The target was chromobox homolog 1 from the coral Paramuricea clavata, a member of the HP1 family of chromatin proteins. Its binding site ran along a helical stretch and into the loop that followed, mixing exposed hydrophobic side chains with charged ones.

Target sequence: MNPANGQEVDQVSGFERGLEAEKILGATEVDNEIHFLVKWKGSDDADLVLAKECNTKCPQTVIKFYEDRVTWIQKNEDDGDKDEE

The starting design was a helical minibinder of 93 residues: SSAIAEFLELAAEIVREMRSTDPSQAEKVAGRILKKLREFAKKVKDASPEEKEQVIEDMERFFAALARRMPFKDEEAREEFREQMREIIEELR

Folding the sequences together gives this model.
Amino acid sequence: MNPANGQEVDQVSGFERGLEAEKILGATEVDNEIHFLVKWKGSDDADLVLAKECNTKCPQTVIKFYEDRVTWIQKNEDDGDKDEE
Amino acid sequence: SSAIAEFLELAAEIVREMRSTDPSQAEKVAGRILKKLREFAKKVKDASPEEKEQVIEDMERFFAALARRMPFKDEEAREEFREQMREIIEELR
Repeated sequence: MNPANGQEVDQVSGFERGLEAEKILGATEVDNEIHFLVKWKGSDDADLVLAKECNTKCPQTVIKFYEDRVTWIQKNEDDGDKDEE
Repeated sequence: SSAIAEFLELAAEIVREMRSTDPSQAEKVAGRILKKLREFAKKVKDASPEEKEQVIEDMERFFAALARRMPFKDEEAREEFREQMREIIEELR
């Protein structure tokens, strides 16, 4: 199996290979459409998959991704000195 | 399934707005979220009973996490937000 350089936008997804989504590692925007980086059960690989497809095929995985992110996160990163917050 | 897909689009907007907005504006963000939620509820009002039941379960989980984590200035504001969310979800049933 040769590691291709990472052009992954228009190609195969694990759904087409019959794999189940394990978790979403991140999200990015390509051509004004959100894509999720999906980690598959039983595989070391992850693919970018159109969010619309994930919303239909693994909605519970997508919900968990958003639940983990519905918080104020990076507000503290700029204060470097964590003293009495 | 299509009602859940619409809800997931709303969730994405909410998460993006929270990440880009100052915590001191929590009450203003909450107002915008409630407005979007009401629009969503109208959009999926004719969904099948099965789709509604599924999306309501997911909505309740997501919005409970949201309400717990929003940096409201006091607990009265948080409870009012919860109450308004509950009212909109009841209207969807």

The binder's first and third helices lay against the target's Pro59, Val62, Ile63, Tyr66 and Val70, while two of its loops met the target's Trp72. All structures and binding effects described here were computed, not measured. Each round mutated the best design so far, called the parent sequence, and was compared with it.

## Round 1

Ala5Leu/Met18Tyr/Asp22Glu changed two binder residues that grazed the target, Ala5 at Asn55 and Asp22 at Trp72. It also replaced Met18, which rested on the target's Val70, Thr71 and Trp72 and made a backbone hydrogen bond to Trp72.

The variant was predicted to be a far weaker binder than the parent sequence, and it had no reliable pose. A rigid aromatic ring may have fitted poorly where methionine had bent, but the three mutations could not be separated.

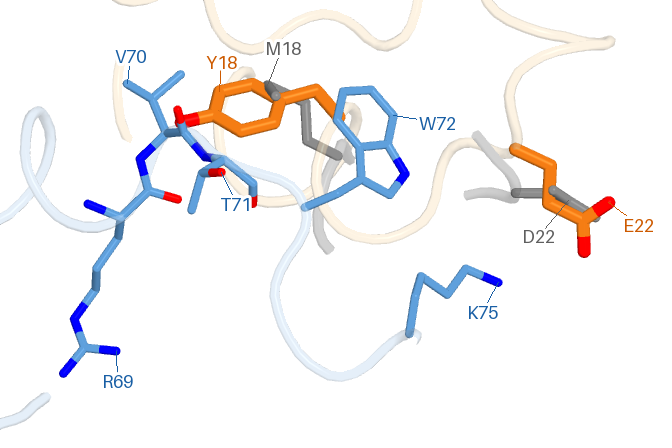
Met18Tyr and Asp22Glu overlaid on the parent pose near target Val70, Thr71 and Trp72, with old side chains gray, new ones orange and target residues blue. These views use one predicted model apiece and draw its polar contacts as dashes; the description keeps to bonds found in a majority of the models.

## Round 2

Leu8Gln/Glu9Tyr altered neighbors in the binder's first helix. Leu8 sat against the target's Asn55, Pro59, Val62 and Ile63, whereas Glu9 only brushed Lys52 and Asn55.

The computed verdict was sharply reduced binding, with no dependable placement on the target. Glutamine would have put a polar amide into a largely hydrophobic patch, a plausible cost, though the tyrosine may have contributed.

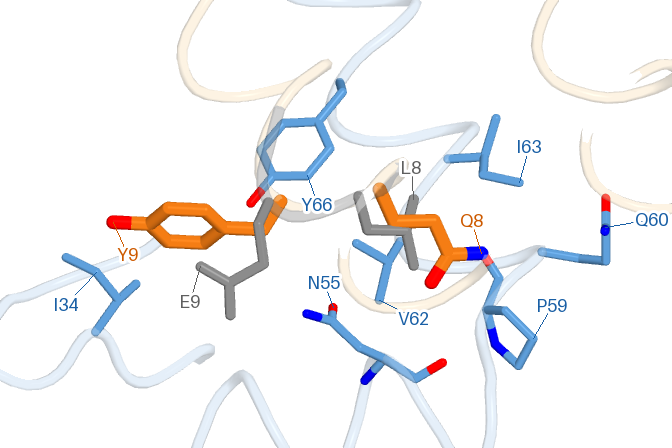
Leu8Gln and Glu9Tyr overlaid on the parent pose beside target Asn55, Pro59, Val62 and Ile63.

## Round 3

Met18Ile/Thr21Ser involved two binder residues that made backbone hydrogen bonds to the target's Trp72. Met18 also lay against that residue, Val70 and Thr71.

The pair was predicted to be inconsequential, and the parent sequence stayed. Ile18 still touched the target's Thr71 and Trp72 but lost Val70 and its hydrogen bond. Ser21 added a hydrogen bond to Trp72, and the binder's Arg19 reached the backbone of target Arg69. These gains and losses may have cancelled.

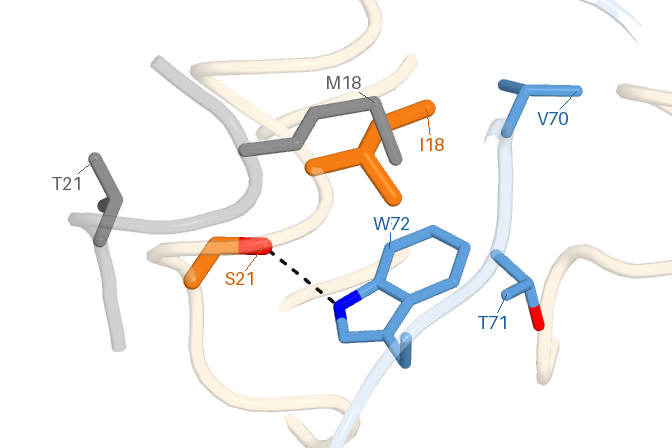
Met18Ile and Thr21Ser beside target Val70, Thr71 and Trp72.

## Round 4

Glu9Ala/Ala65Glu removed a carboxylate from the binder's first helix and added one to its third. Glu9 had skimmed the target's Lys52 and Asn55, and Ala65 had skimmed Val70.

This variant was expected to bind much more weakly, and no convincing complex emerged. Glu65 would have lain near the target's hydrophobic Val70 and negative Glu67, both unsuitable neighbors. Losing the acid near Lys52 could also have mattered.

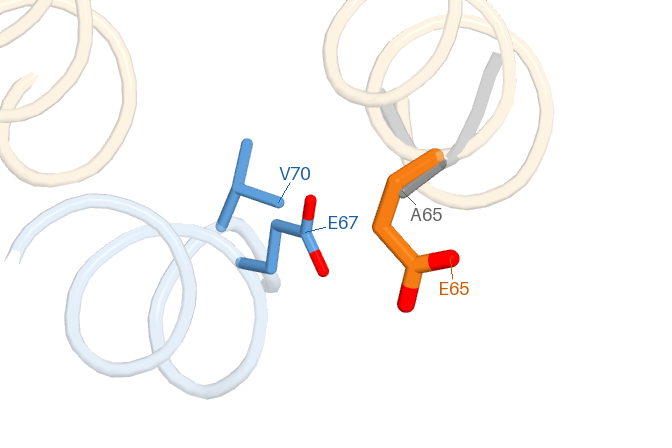
Ala65Glu overlaid on the parent pose near target Glu67 and Val70.

## Round 5

Val15Ile/Arg69Phe enlarged the binder's Val15, which nestled against the target's Tyr66, Arg69 and Val70. It also replaced the binder's own Arg69, which touched the target's Val70 and Thr71 and hydrogen-bonded to the backbone of Glu67 and Val70.

The prediction was greatly reduced binding, with the pose left uncertain. Phenylalanine cannot donate side-chain hydrogen bonds to backbone carbonyls, and isoleucine may have crowded a snug site.

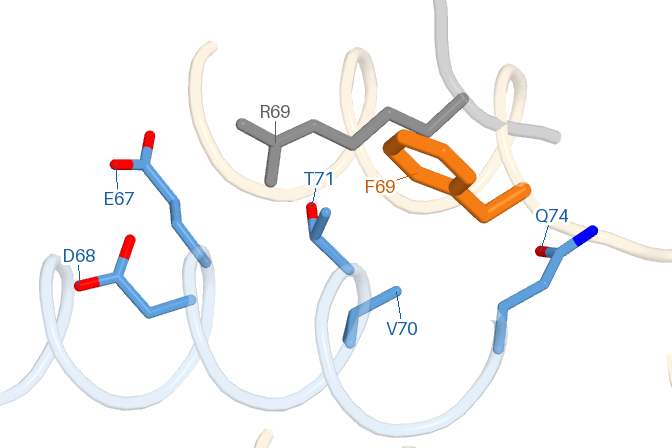
Arg69Phe near target Glu67, Val70 and Thr71.

## Round 6

Thr21Tyr/Asp22Lys changed the loop after the binder's first helix. Thr21 made a backbone hydrogen bond to the target's Trp72, and Asp22 lightly touched the same residue.

The change was modelled as detrimental. Neither new residue kept a stable contact. The binder's Met18 also lost the target's Val70 and Thr71, and its Met70 lost Trp72, suggesting that the mutations had loosened this whole end of the interface.

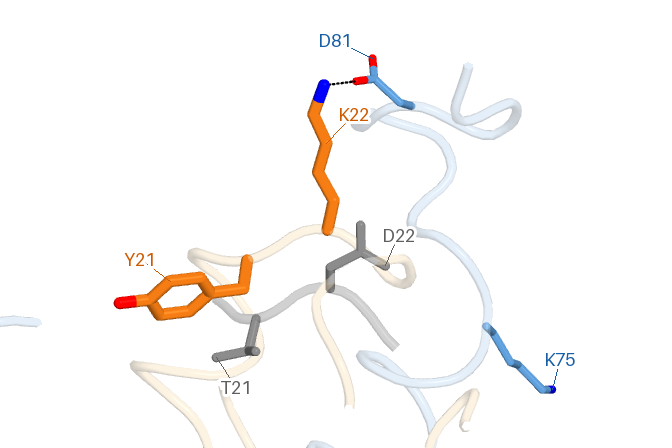
Thr21Tyr and Asp22Lys with target Lys75 and Asp81.

## Round 7

Val15Ile/Met18Ala enlarged one side chain in the binder's first helix and trimmed another. Val15 contacted the target's Tyr66, Arg69 and Val70, and Met18 covered Val70 through Trp72.

The result was a much weaker predicted binder without a trustworthy pose. Alanine probably left the surface near Trp72 uncovered. However, Val15Ile had now appeared in two poor variants and could have contributed to both.

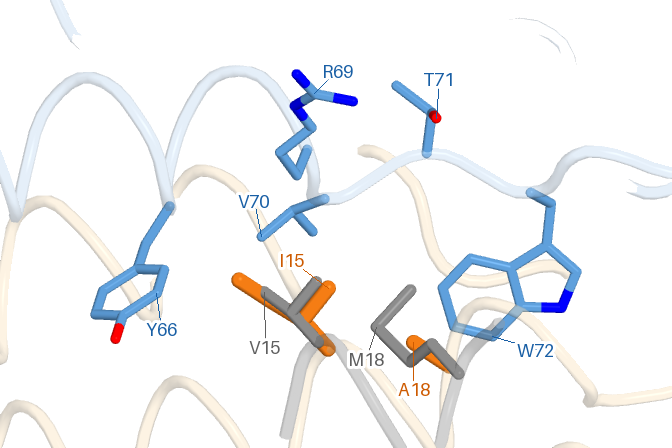
Val15Ile and Met18Ala near target Tyr66, Val70 and Trp72.

## Round 8

Ser1Asn/Arg61Lys/Met70Arg touched three parts of the binder. Ser1 had no lasting contact, Arg61 formed a salt bridge with the target's Glu67, and Met70 leaned on the target's Trp72.

The modelled verdict was reduced binding, and the variant could not be placed with confidence. Lysine retained the positive charge but lacked arginine's reach and forked hydrogen-bonding group, while Arg70 put a charge into a hydrophobic contact. Either could have explained the loss.

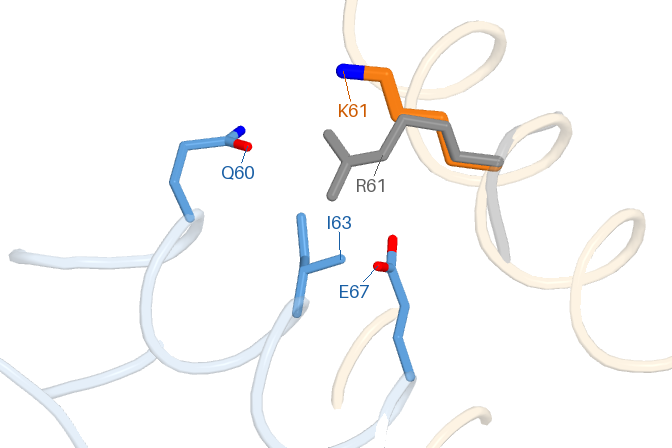
Arg61Lys overlaid on the parent pose beside target Gln60, Ile63 and Glu67.

## Round 9

Ala5Gly/Leu8Lys returned to the binder's first helix, where Ala5 grazed the target's Asn55 and Leu8 filled the patch around Pro59, Val62 and Ile63.

The pair was predicted to be highly detrimental and gave no reliable pose. As in round 2, a polar replacement for Leu8 accompanied a large loss, consistent with a need for hydrophobic packing there. Glycine may also have destabilized the helix.

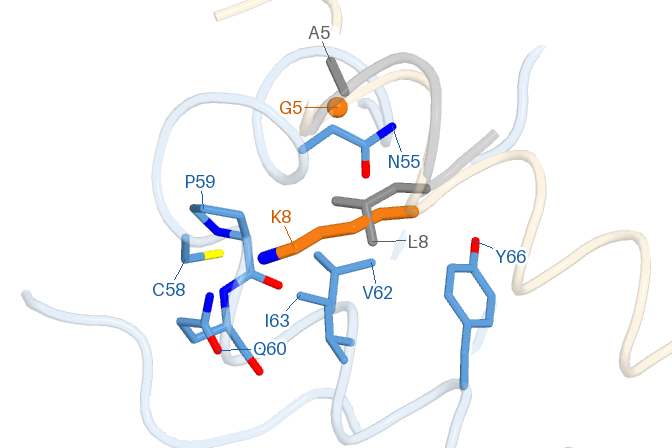
Leu8Lys and Ala5Gly overlaid on the parent pose near target Asn55, Pro59, Val62 and Ile63.

## Round 10

Arg69Lys was a single mutation in the binder's third helix. The arginine hydrogen-bonded to the target backbone at Glu67 and Val70 and rested on Val70 and Thr71.

The variant was computed to be a weaker binder than the parent sequence. Lys69 kept only the packing on Val70. In this setting, positive charge alone apparently could not replace arginine's hydrogen bonds.

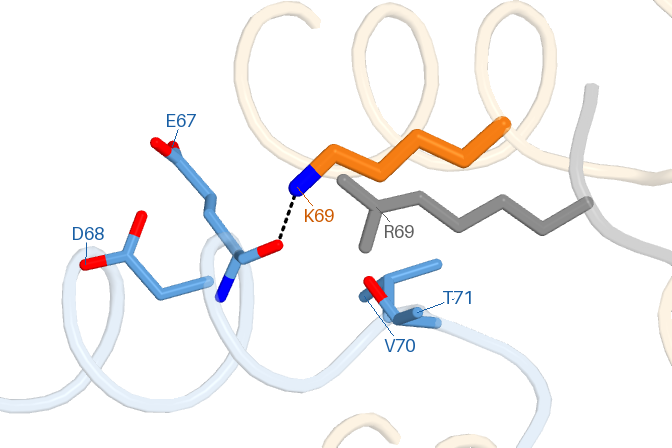
Arg69Lys beside target Glu67, Val70 and Thr71.

## Round 11

Ala12Met/Asp58Leu introduced two larger hydrophobic side chains into the binder. Ala12 touched the target's Tyr66, while Asp58 hydrogen-bonded to Gln60 and lay against Ile63.

The predicted verdict was improved binding, and this variant became the parent sequence. Met12 stayed on Tyr66, and Leu58 spread across the target's Pro59, Gln60 and Ile63. Extra hydrophobic burial from either or both probably outweighed the losses, which included Asp58's hydrogen bond and the one from binder Arg69 to the target's Glu67 backbone.

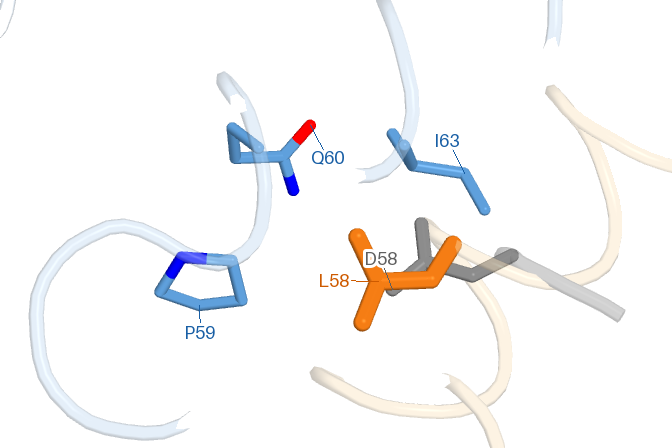
Asp58Leu beside target Pro59, Gln60 and Ile63.

## Round 12

Ala5Asp placed an acid near the beginning of the binder's first helix, where the alanine now had no persistent target contact.

The mutation was predicted to be strongly beneficial and was carried forward. Asp5 formed a salt bridge with the target's Lys52, and both hydrogen-bonded to and packed against Asn55. The binder's Glu9 also paired with Lys52, and its Ala65 settled onto target Val70. The short carboxylate seemed well matched to this polar, positive edge of the site.

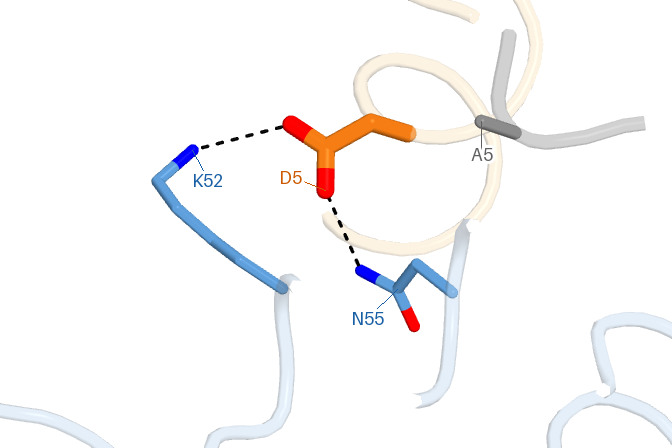
Ala5Asp beside target Lys52 and Asn55.

## Round 13

Arg19Gln/Leu58Trp altered both contacting helices of the binder. Arg19 hydrogen-bonded to the target's Arg69 backbone and touched Thr71 and Ile73, while Leu58 covered Pro59, Gln60 and Ile63.

The variant was a far weaker binder in the prediction. Locally, little looked worse: Gln19 kept the hydrogen bond and the Ile73 contact, and Trp58 kept leucine's partners while adding a hydrogen bond to Gln60. Elsewhere, the binder's Asp5 and Glu9 lost their salt bridges to target Lys52, and its Arg61 lost a hydrogen bond to Gln60. The bulky indole may have shifted the binder.

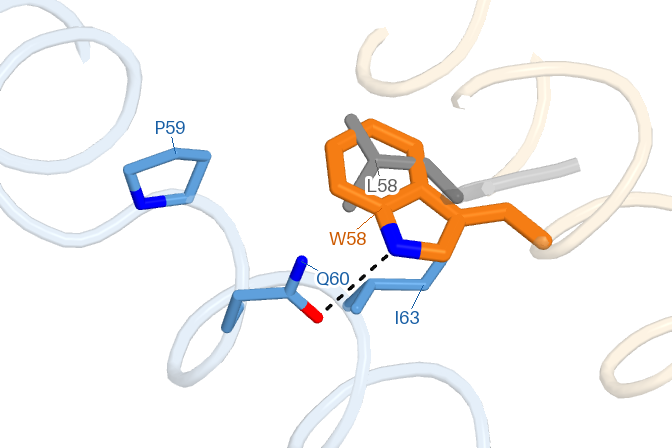
Leu58Trp beside target Pro59, Gln60 and Ile63.

## Round 14

Met18Ile/Ala65Val/Arg69Lys changed three binder residues touching the target's Val70. Met18 also contacted Trp72, Ala65 contacted Glu67, and Arg69 now made a backbone hydrogen bond to Trp72.

The computed verdict was improved binding, giving a new parent sequence. Ile18 and Val65 kept their predecessors' partners, and Lys69 stayed on Val70 while hydrogen-bonding to the Glu67 backbone. The binder's Arg19 gained a hydrogen bond to target Thr71, although its Phe62 left Val70.

Valine may have filled the space better than alanine, but no variant isolated it. Lys69 had been unfavorable alone in round 10, where it made no hydrogen bond, so its effect may have depended on its surroundings.

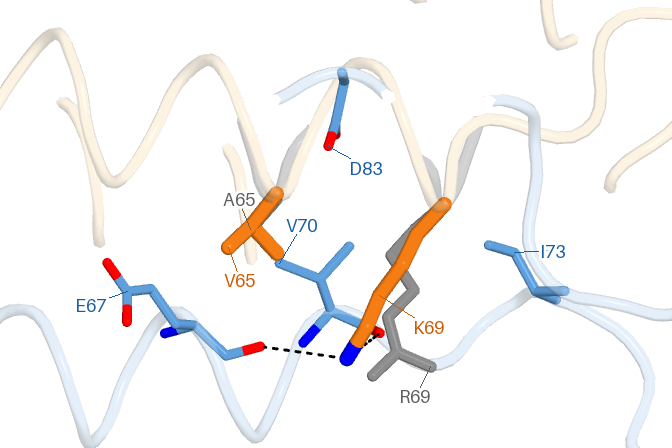
Arg69Lys and Ala65Val near target Glu67 and Val70, with the old binder overlaid on the new pose.

## Round 15

Leu66Arg replaced a leucine in the binder's third helix that rested on the target's Val70.

The mutation was modelled as severely detrimental, leaving no credible pose. Arginine probably forced a charge into a hydrophobic contact, at a cost that the nearby target Glu67 could not repay.

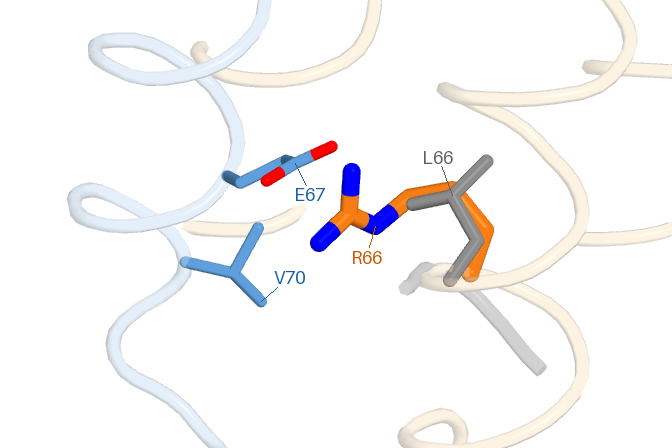
Leu66Arg near target Glu67 and Val70.

## Round 16

Leu58Thr/Glu75His changed the binder's Leu58, which lay on the target's Pro59, Gln60 and Ile63, and its Glu75, a fourth-helix residue with no regular target contact.

The variant was predicted to be an about equally effective binder, so the parent sequence was retained. His75 stayed clear of the target. Thr58 gave up Pro59 but kept Ile63 and hydrogen-bonded to Gln60, while the binder's Ile4 picked up Pro59. A large hydrophobic residue therefore seemed optional at position 58.

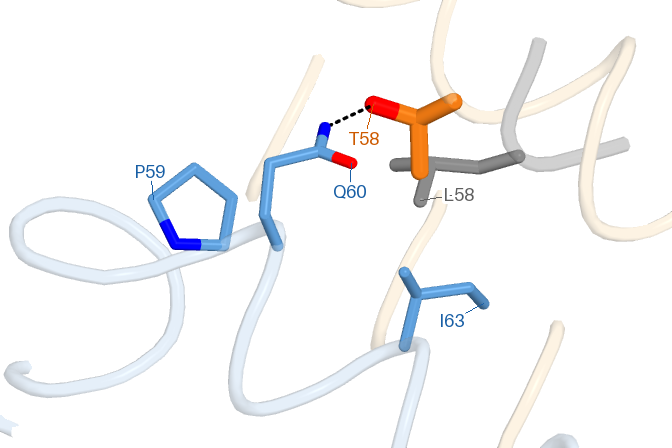
Leu58Thr beside target Pro59, Gln60 and Ile63.

## What the predictions favored

The best design came from round 14 and carried Ala5Asp/Ala12Met/Met18Ile/Asp58Leu/Ala65Val/Arg69Lys. It had a confidently modelled interface and was predicted to bind far better than the starting design.

Final sequence: SSAIDEFLELAMEIVREIRSTDPSQAEKVAGRILKKLREFAKKVKDASPEEKEQVIELMERFFAVLARKMPFKDEEAREEFREQMREIIEELR

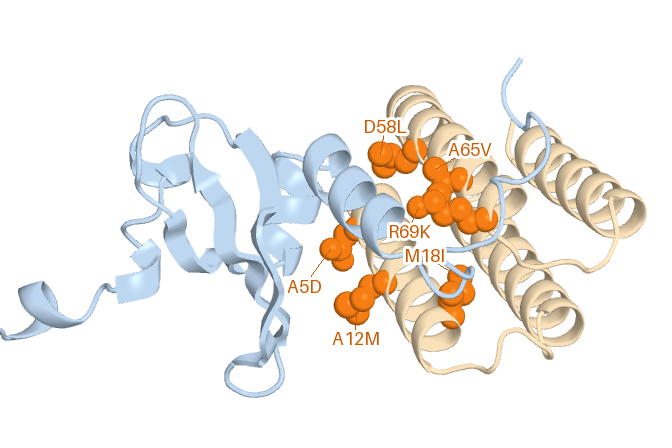
The whole final complex, with the target pale blue, the binder pale orange and side chains that differ from the start as orange spheres.

The predictions favored hydrophobic cover along the target's exposed stripe. Binder Leu8 lay on Pro59, Val62 and Ile63, and Ala11, Met12 and Val15 surrounded Tyr66, with Met12 also reaching Ile34. Binder Ile18, Val65 and Leu66 covered Val70, while Ile18, Pro23, Met70 and Pro71 met Trp72. Position 58 accommodated leucine or threonine.

Around that stripe, the predictions favored matched polar groups. Binder Asp5 gave the clearest single gain, keeping its hydrogen bond to target Asn55 in the final model, though not its salt bridge to Lys52. Binder Arg61 paired with target Glu67, and donors at binder positions 19 and 69 engaged the target backbone.

The clearest thing to avoid was arginine at binder position 66. On evidence from combined mutations, the predictions also disfavored polar residues at 8, an acid at 65, isoleucine at 15, alanine at 18, and aromatic side chains at 18, 21, 58 or 69.